# Side-chain changes in a minibinder against a Burkholderia lysozyme inhibitor

The target was the inhibitor of vertebrate lysozyme from Burkholderia, or possibly one domain of it.

Target sequence: MIRSFFPSSIRRAALAVTIAGIAGAAVAADEPAPTFSEAIAQSAHRAEWKRMISSEKRVPGWLKSDNRVSSPYRREQVEGASYLVGWMCKPHDCAANQFYGVIDEDSHRMWGMLVTLPQTPGAYDAPSKYASFRWFGKPDERMKTYLQDQLKQDPNWK

Starting binder sequence: MRIKKIIVRYADGDVEILPRRLSINVKIVGAYLVKASNKLWVYDEKGFAYAVPVREDPEIIVEPED

In silico complex, binder last:
């Protein structure tokens, strides 16, 4: 029996955040969780990321940069294979520029869904009406469904 | 406490992070700087967290909502 890709209860990592009682943000020594952007940069995955990105035309600069906003990643086990799942977005405009990604830890193969909103009035209030999707890594229909399901779990997706 | 804006202040200038641009319909309630990796972790009221990359030596200024 194939394990389902529909982990509807899986969410972005929740962090216990302690804010200092002054106007500034708290400073801490510890990294709360490893990020998906860091997973892409690992030596085991970097070459496949570069290959996937270079196979596409007109890739947004923010996605090619190491300077990405990123979720933590999580691991999913499906039929004995291990996958890393997470998302990244454009600094200063995450709402309109998001990338949902999956890495196969064994093969290092990757898939992604770039989600873009136009600069149309109202788009940020109703992103599901305006969003366009661009597929990376040639995902099959099951992987496309999985990536879209991750987006739909985001409370900002209305 | 909900956050109106976050200012990342550098020696050569400020960069604004507006919560609406990070999270369209969910309020940002905290920020958490990790200097070792140059990340600003922001935290929303639904428990989601995002790592925002920053340059070295930022000062983080949080402006609360009224």
């Amino acid at each position: 029996m194939i394990r389902s890709f529909f982990p509807s209860s899986i969410r972005r990592a929740a962090l216990a955040v302690t804010i200092a009682g002054i106007a500034g943000a708290a400073v801490a020594a510890d990294e709360p969780a490893p990020t998906f952007s860091e997973a892409i940069a690992q030596s085991a995955h970097r070459a496949e990321w570069k290959r996937m990105i270079s196979s596409e035309k007109r890739v947004p600069g923010w996605l090619k940069s190491d300077n990405r906003v990123s979720s933590p990643y999580r691991r999913e086990q499906v039929e004995g294979a291990s996958y890393l799942v997470g998302w990244m977005c454009k600094p200063h405009d995450c709402a309109a520029n998001q990338f949902y990604g999956v890495i196969d830890e064994d093969s290092h193969r990757m898939w992604g869904m770039l989600v873009t909103l136009p600069q149309t009035p109202g788009a940020y209030d109703a992103p599901s009406k305006y969003a366009s999707f661009r597929w990376f890594g040639k995902p099959d229909e099951r992987m496309k469904t999985y990536l879209q399901d991750q987006l739909k779990q985001d409370p900002n997706w209305k | 406490m909900r956050i109106k804006k976050i200012i990342v202040r550098y020696a050569d200038g400020d960069v604004e992070i507006l919560p609406r641009r990070l999270s369209i319909n969910v309020k940002i309630v905290g920020a958490y700087l990790v200097k070792a990796s140059n990340k600003l972790w922001v935290y929303d009221e639904k428990g989601f967290a995002y790592a925002v990359p920053v340059r070295e030596d930022p000062e983080i200024i949080v402006e609360p909502e009224d």

All structures and binding effects described here came from calculation, not experiment.

## The binder's strands and the loop at position 23

The first template, the design against which variants were compared, was the starting binder. Predicted affinity fell with W41V. In the binder's fourth strand, W41 had hydrogen-bonded to target E31 and lain against target P32, T35 and P72. Valine has neither the broad ring nor its hydrogen-bond donor, a likely reason for the loss, although the variant could not be placed reliably on the target.

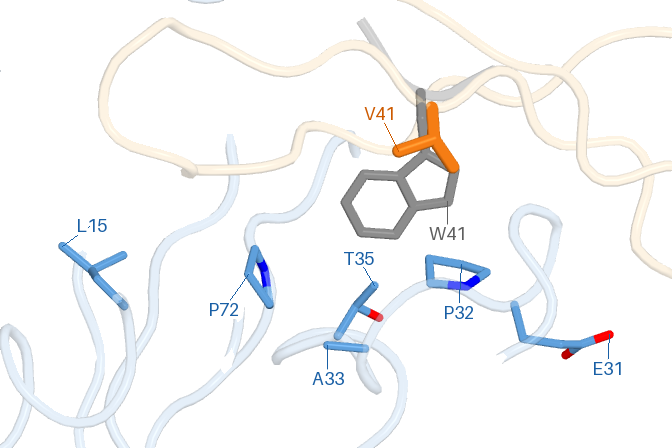
W41V near target E31, P32, T35 and P72, with the old side chain in gray, the new one in orange and target residues in blue. In every panel, a dashed line is a polar contact in that particular model; some don't hold up in repeat predictions, and the text doesn't count them.

A51E, in the fifth strand, was predicted to weaken binding. Binder A51 had made a backbone-to-backbone hydrogen bond with target S70. Such pairing brings two chains close and may leave little room for a long, charged side chain, but the variant's own binding position was uncertain.

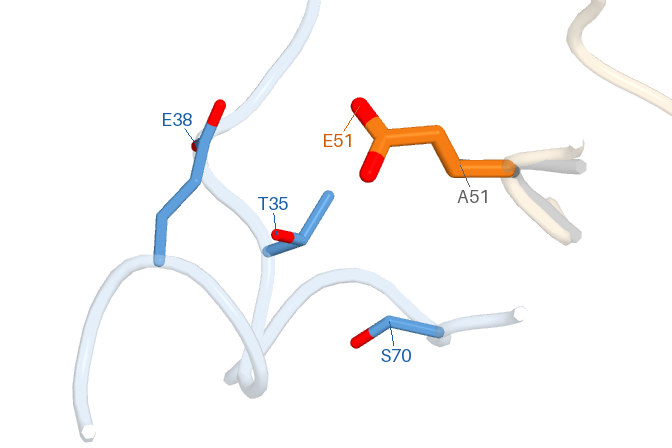
A51E beside target T35, E38 and S70.

With S23G, predicted binding stayed about the same. The loop serine had hydrogen-bonded to target N156, and glycine did so through its backbone. As the binder shifted, its N25 settled against N156, while its V15, L22 and I24 lost contact with target H92, C94 and A95, respectively. Gains and losses may have offset each other, and the template kept serine.

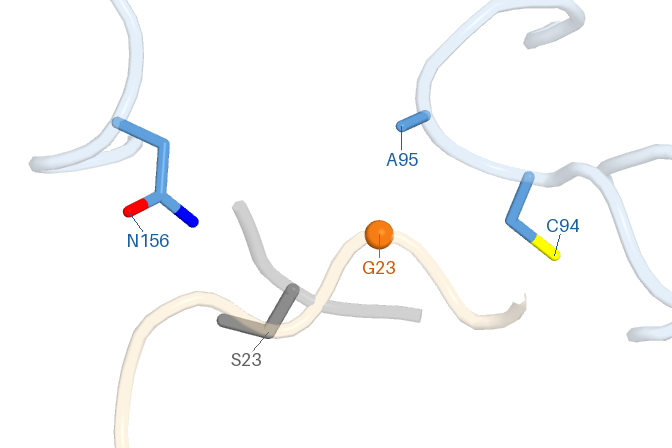
S23G with target C94, A95 and N156.

I60H gave a poorer predicted binder. Binder I60, in the sixth strand, had no consistent contact with the target, and the variant had no dependable placement, so contacts did not explain the result. Replacing a strand-favoring hydrophobic residue may have disturbed the binder's own fold.

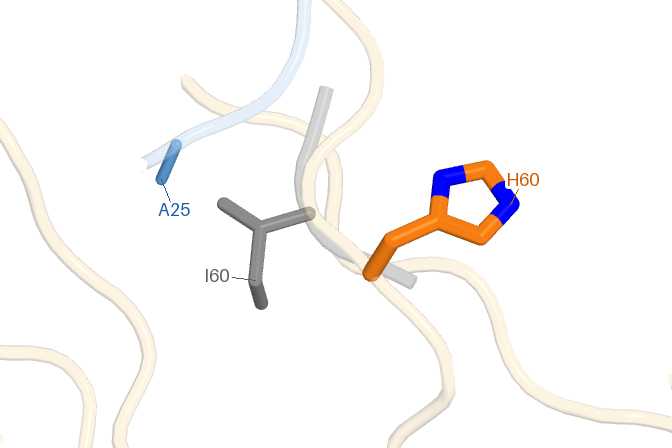
I60H, overlaid on the template's pose, near target A25.

The calculation disfavored A51W. The backbone bond from binder position 51 to target S70 could no longer be assessed, because the modelled complex was unreliable. Since an acidic and an aromatic replacement both fared worse than alanine, size seemed a likelier cause than charge.

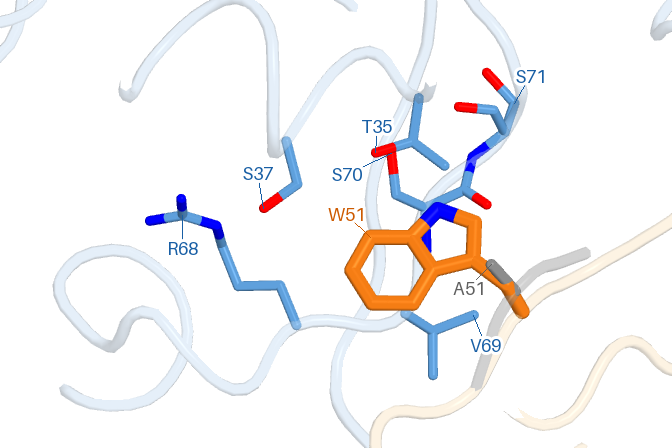
A51W, overlaid on the template's pose, among target T35, R68, V69, S70 and S71.

## Around target residues 27 to 38

Predicted affinity rose with V34A/K46H, and this variant became the template. In the binder's third strand, V34 had rested against target D30 and E31, whereas alanine only grazed E31. Histidine at loop position 46 kept the contact that lysine had made with target P155. The binder shifted, separating its V15 from target H92 and its P53 from target V69. Less hydrophobic bulk beside acidic residues might have helped, as might a ring against proline, but neither change was tested alone.

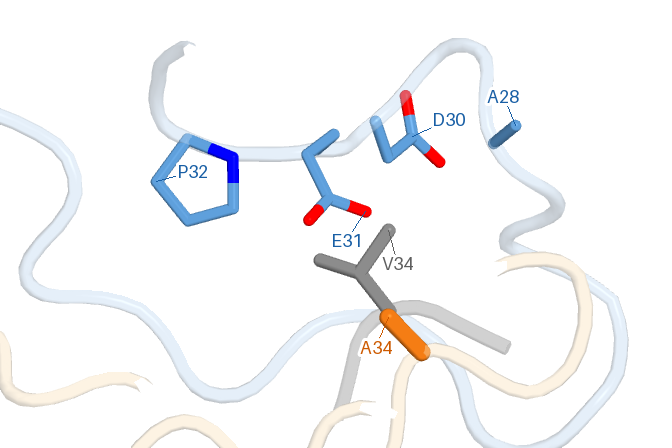
V34A beside target A28, D30, E31 and P32.

Y32K left predicted affinity essentially unchanged and was not kept. In this template, the third-strand tyrosine only brushed target D30. Lysine hydrogen-bonded to the backbone of target A29, and in the shifted complex binder A34 met target E31 while binder Y50 left target V69. The position apparently tolerated quite different side chains.

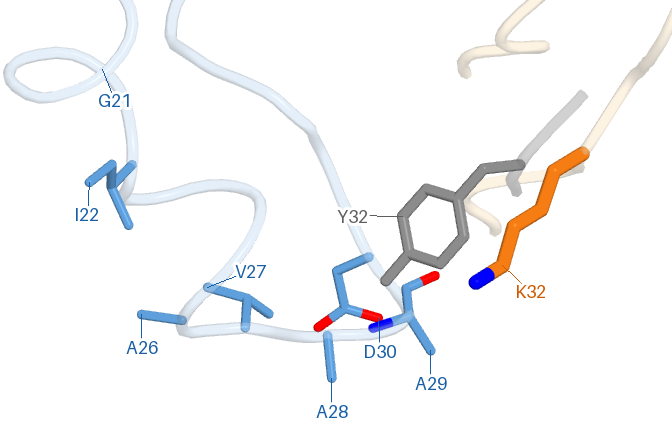
Y32K near target V27, A28, A29 and D30.

Predicted binding was far weaker with K39G/A49F. Binder K39, in the fourth strand, had formed salt bridges with target E31 and E38 and leaned on target T35 and E38. Binder A49, in the fifth, had lightly touched target S70, S71 and P72. Glycine removes the positive charge and can destabilize a strand, while phenylalanine may have been too large for its site. With simultaneous changes and no trustworthy complex, the loss could not be assigned to either.

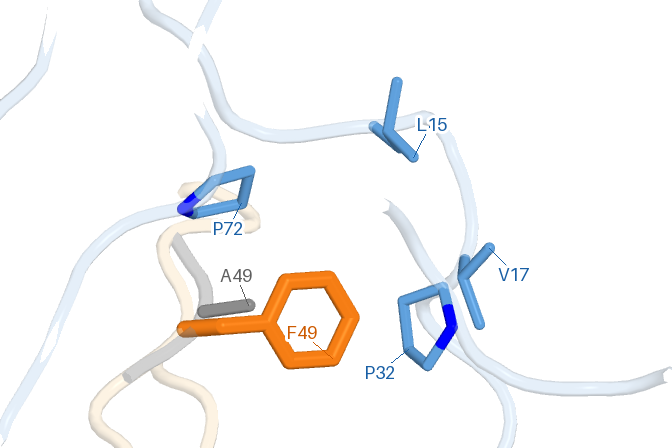
A49F, overlaid on the template's pose, with target L15, V17, P32 and P72.

S37K made predicted affinity fall sharply. The binder's loop serine had hydrogen-bonded to target E31. Lysine might seem a natural partner for glutamate, yet no convincing bound arrangement emerged. A salt bridge needs suitable geometry as well as opposite charges, and lysine may have been too long for a spot that serine reached.

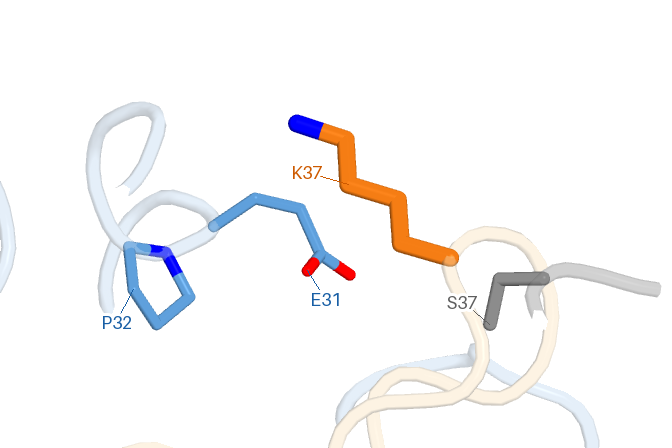
S37K next to target E31 and P32.

A36G, in the same loop, was disfavored by the calculation. Binder A36 had sat against target V27, and the variant's position on the target was unclear. Removing the methyl group may have cost a small hydrophobic contact and loosened the loop.

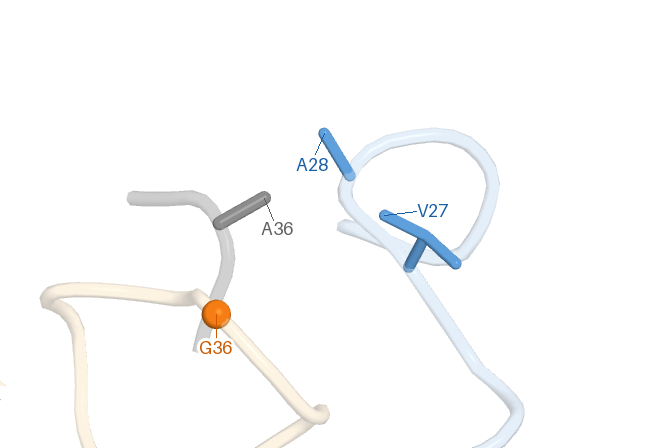
A36G, overlaid on the template's pose, near target V27 and A28.

A36Y was also a poorer predicted binder than the template. The binder moved, and tyrosine lay against target D30 instead of V27, exchanging a hydrophobic partner for a charged one. Together with the glycine result, this suggested that alanine was about the size this site could use.

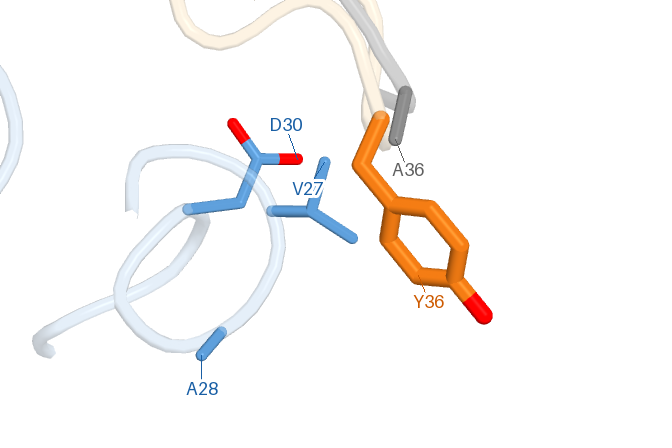
A36Y with target V27, A28 and D30.

## The loop facing target H92 and D93

R21D was predicted to strengthen binding greatly, and it joined V34A/K46H in the template. Binder R21 had made a salt bridge with target D93 and a backbone-to-backbone hydrogen bond with target A95. Aspartate instead nestled against target H92 and paired its backbone with that of target C94. The accompanying shift brought binder I24 against target P127.

Giving up a salt bridge looks costly, but exposed ion pairs often contribute little, because water competes for both charges. The short acidic side chain may have suited the histidine and let the loop seat better.

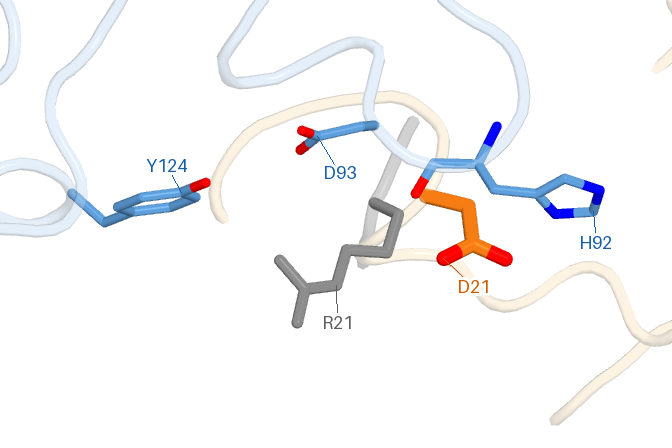
R21D among target H92, D93 and Y124.

## The aromatic face of the binder's sheet

Predicted affinity fell with V29A/F48S. Binder position 29, in the third strand, had no lasting target contact with either side chain. Binder F48, in the fifth strand, had pressed against target R12, D154 and P155, and serine held none of these contacts, although binder Y32 gained one with target D30. Loss of the ring was the more visible explanation, but an effect of V29A on the fold could not be excluded.

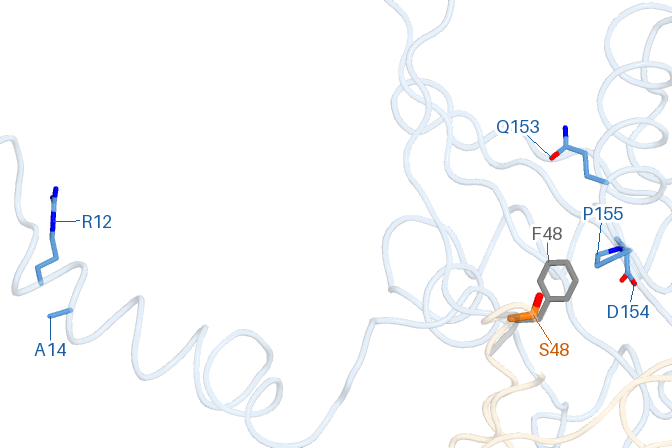
F48S near target R12, D154 and P155.

W41Y/A49P made little difference to predicted binding and was not carried forward. Tyrosine kept the hydrogen bond to target E31 and the contacts with E31 and P32, but lost tryptophan's reach to target A33, T35 and P72. Binder P49 now lay against P72, which alanine had only skimmed.

In the shifted complex, binder I24 gained contact with target A95 but lost its backbone bond to target N156. Binder F48 reached target S71 and W87, while binder Y32 and K39 parted from target P32 and T35, respectively. The changes may have compensated for each other, so neither was shown to be neutral alone.

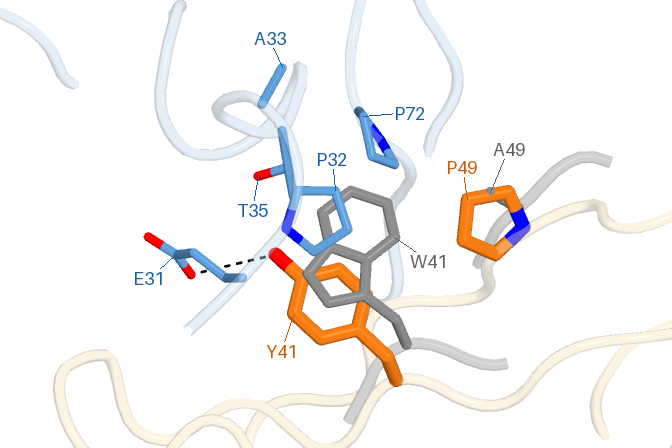
W41Y/A49P with target E31, P32, A33, T35 and P72.

## The loop around position 21 and the fourth strand

D21K produced a far poorer predicted binder. Lysine made backbone-to-backbone hydrogen bonds with target C94 and A95 but lacked aspartate's contact with target H92. The binder shifted, so that its I24 traded target P127 for A95, its F48 left target D154, and its Y32 hydrogen-bonded to the backbone of target A29. Both long, basic residues had thus ranked well below aspartate, though whether length or charge mattered more remained open.

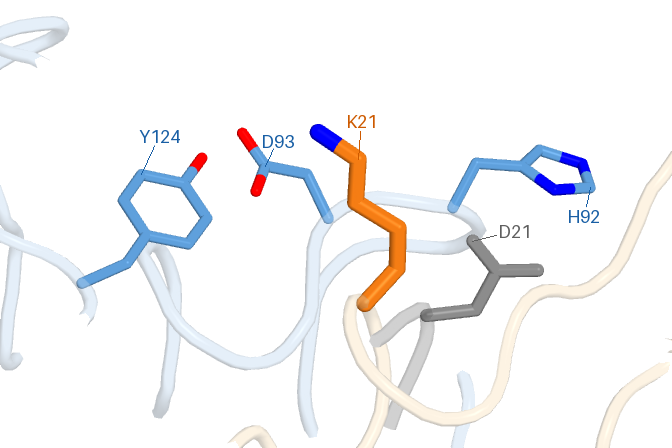
D21K beside target H92, D93 and Y124.

The calculation strongly disfavored Y43M. Binder Y43, in the fourth strand, had made only glancing contact with target V17, I19 and P32, and methionine made none that persisted. The complex shifted, and binder I24 lost its backbone bond to target N156. These contacts hardly explained so large an effect. Perhaps the ring supported the binder's own structure.

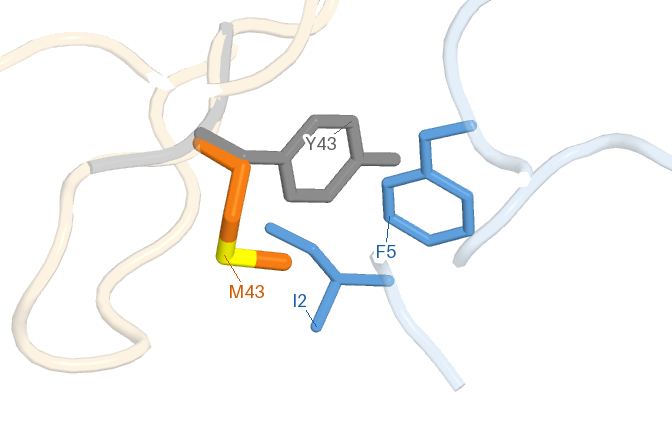
Y43M near target I2 and F5, with the template overlaid on the variant's pose.

S23G, now made on the template carrying R21D/V34A/K46H, was predicted to strengthen binding and was kept. Here the serine had no hydrogen bond to target N156 and only brushed target A95, D154 and N156. Glycine made similarly light contact with target C94 and A95, but the binder moved and its I24 gained contacts with target A95 and W157. Glycine's backbone freedom may have helped its neighbor settle. The same change had been neutral in the starting binder, so its effect depended on the surrounding sequence.

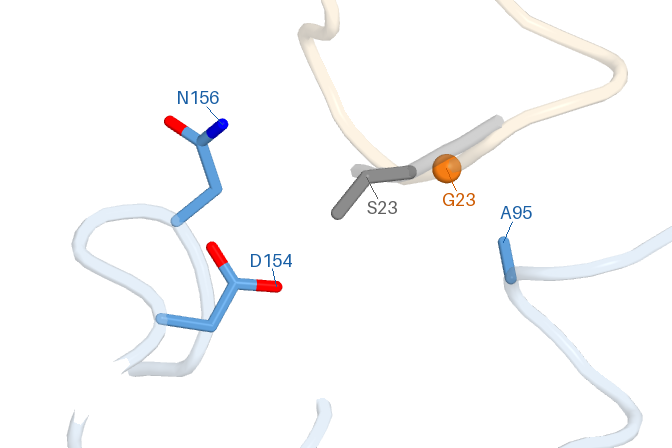
S23G near target A95, D154 and N156.

## The interface as a whole

The best design in the series carried R21D/S23G/V34A/K46H. Its predicted binding was far stronger than that of the starting binder, and its interface was modelled with confidence.

Final binder sequence: MRIKKIIVRYADGDVEILPRDLGINVKIVGAYLAKASNKLWVYDEHGFAYAVPVREDPEIIVEPED

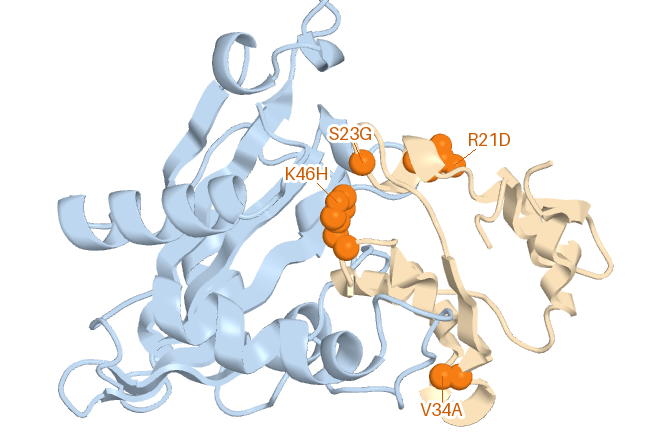
The whole final complex, with the target in pale blue, the binder in pale orange and the side chains that differ from the start as orange spheres.

In the binder's loop, the predictions favored a short, acidic residue at position 21, where the final aspartate hydrogen-bonded to target H92 and paired its backbone with target C94. In that setting they favored glycine at 23, beside a hydrophobic I24 that contacted target A95, Y124, P127 and W157 and bonded through its backbone to target N156.

Along the binder's sheet, they favored an aromatic residue at 41 over target P32, T35 and P72, tyrosine at 43, and a small residue at 51 where the backbone met target S70. Binder Y50, V52 and P53 gathered around target V69 but were never varied. Evidence from paired changes alone supported a positive K39 facing target E38, a small A34, and the rings of H46 and F48 against target P155.

The predictions argued against long, basic side chains at binder positions 21 and 37, bulk at 51, glycine or tyrosine in place of A36, and loss of the ring at 41 or 43. They also disfavored histidine at 60, even though the isoleucine there had no persistent contact with the target.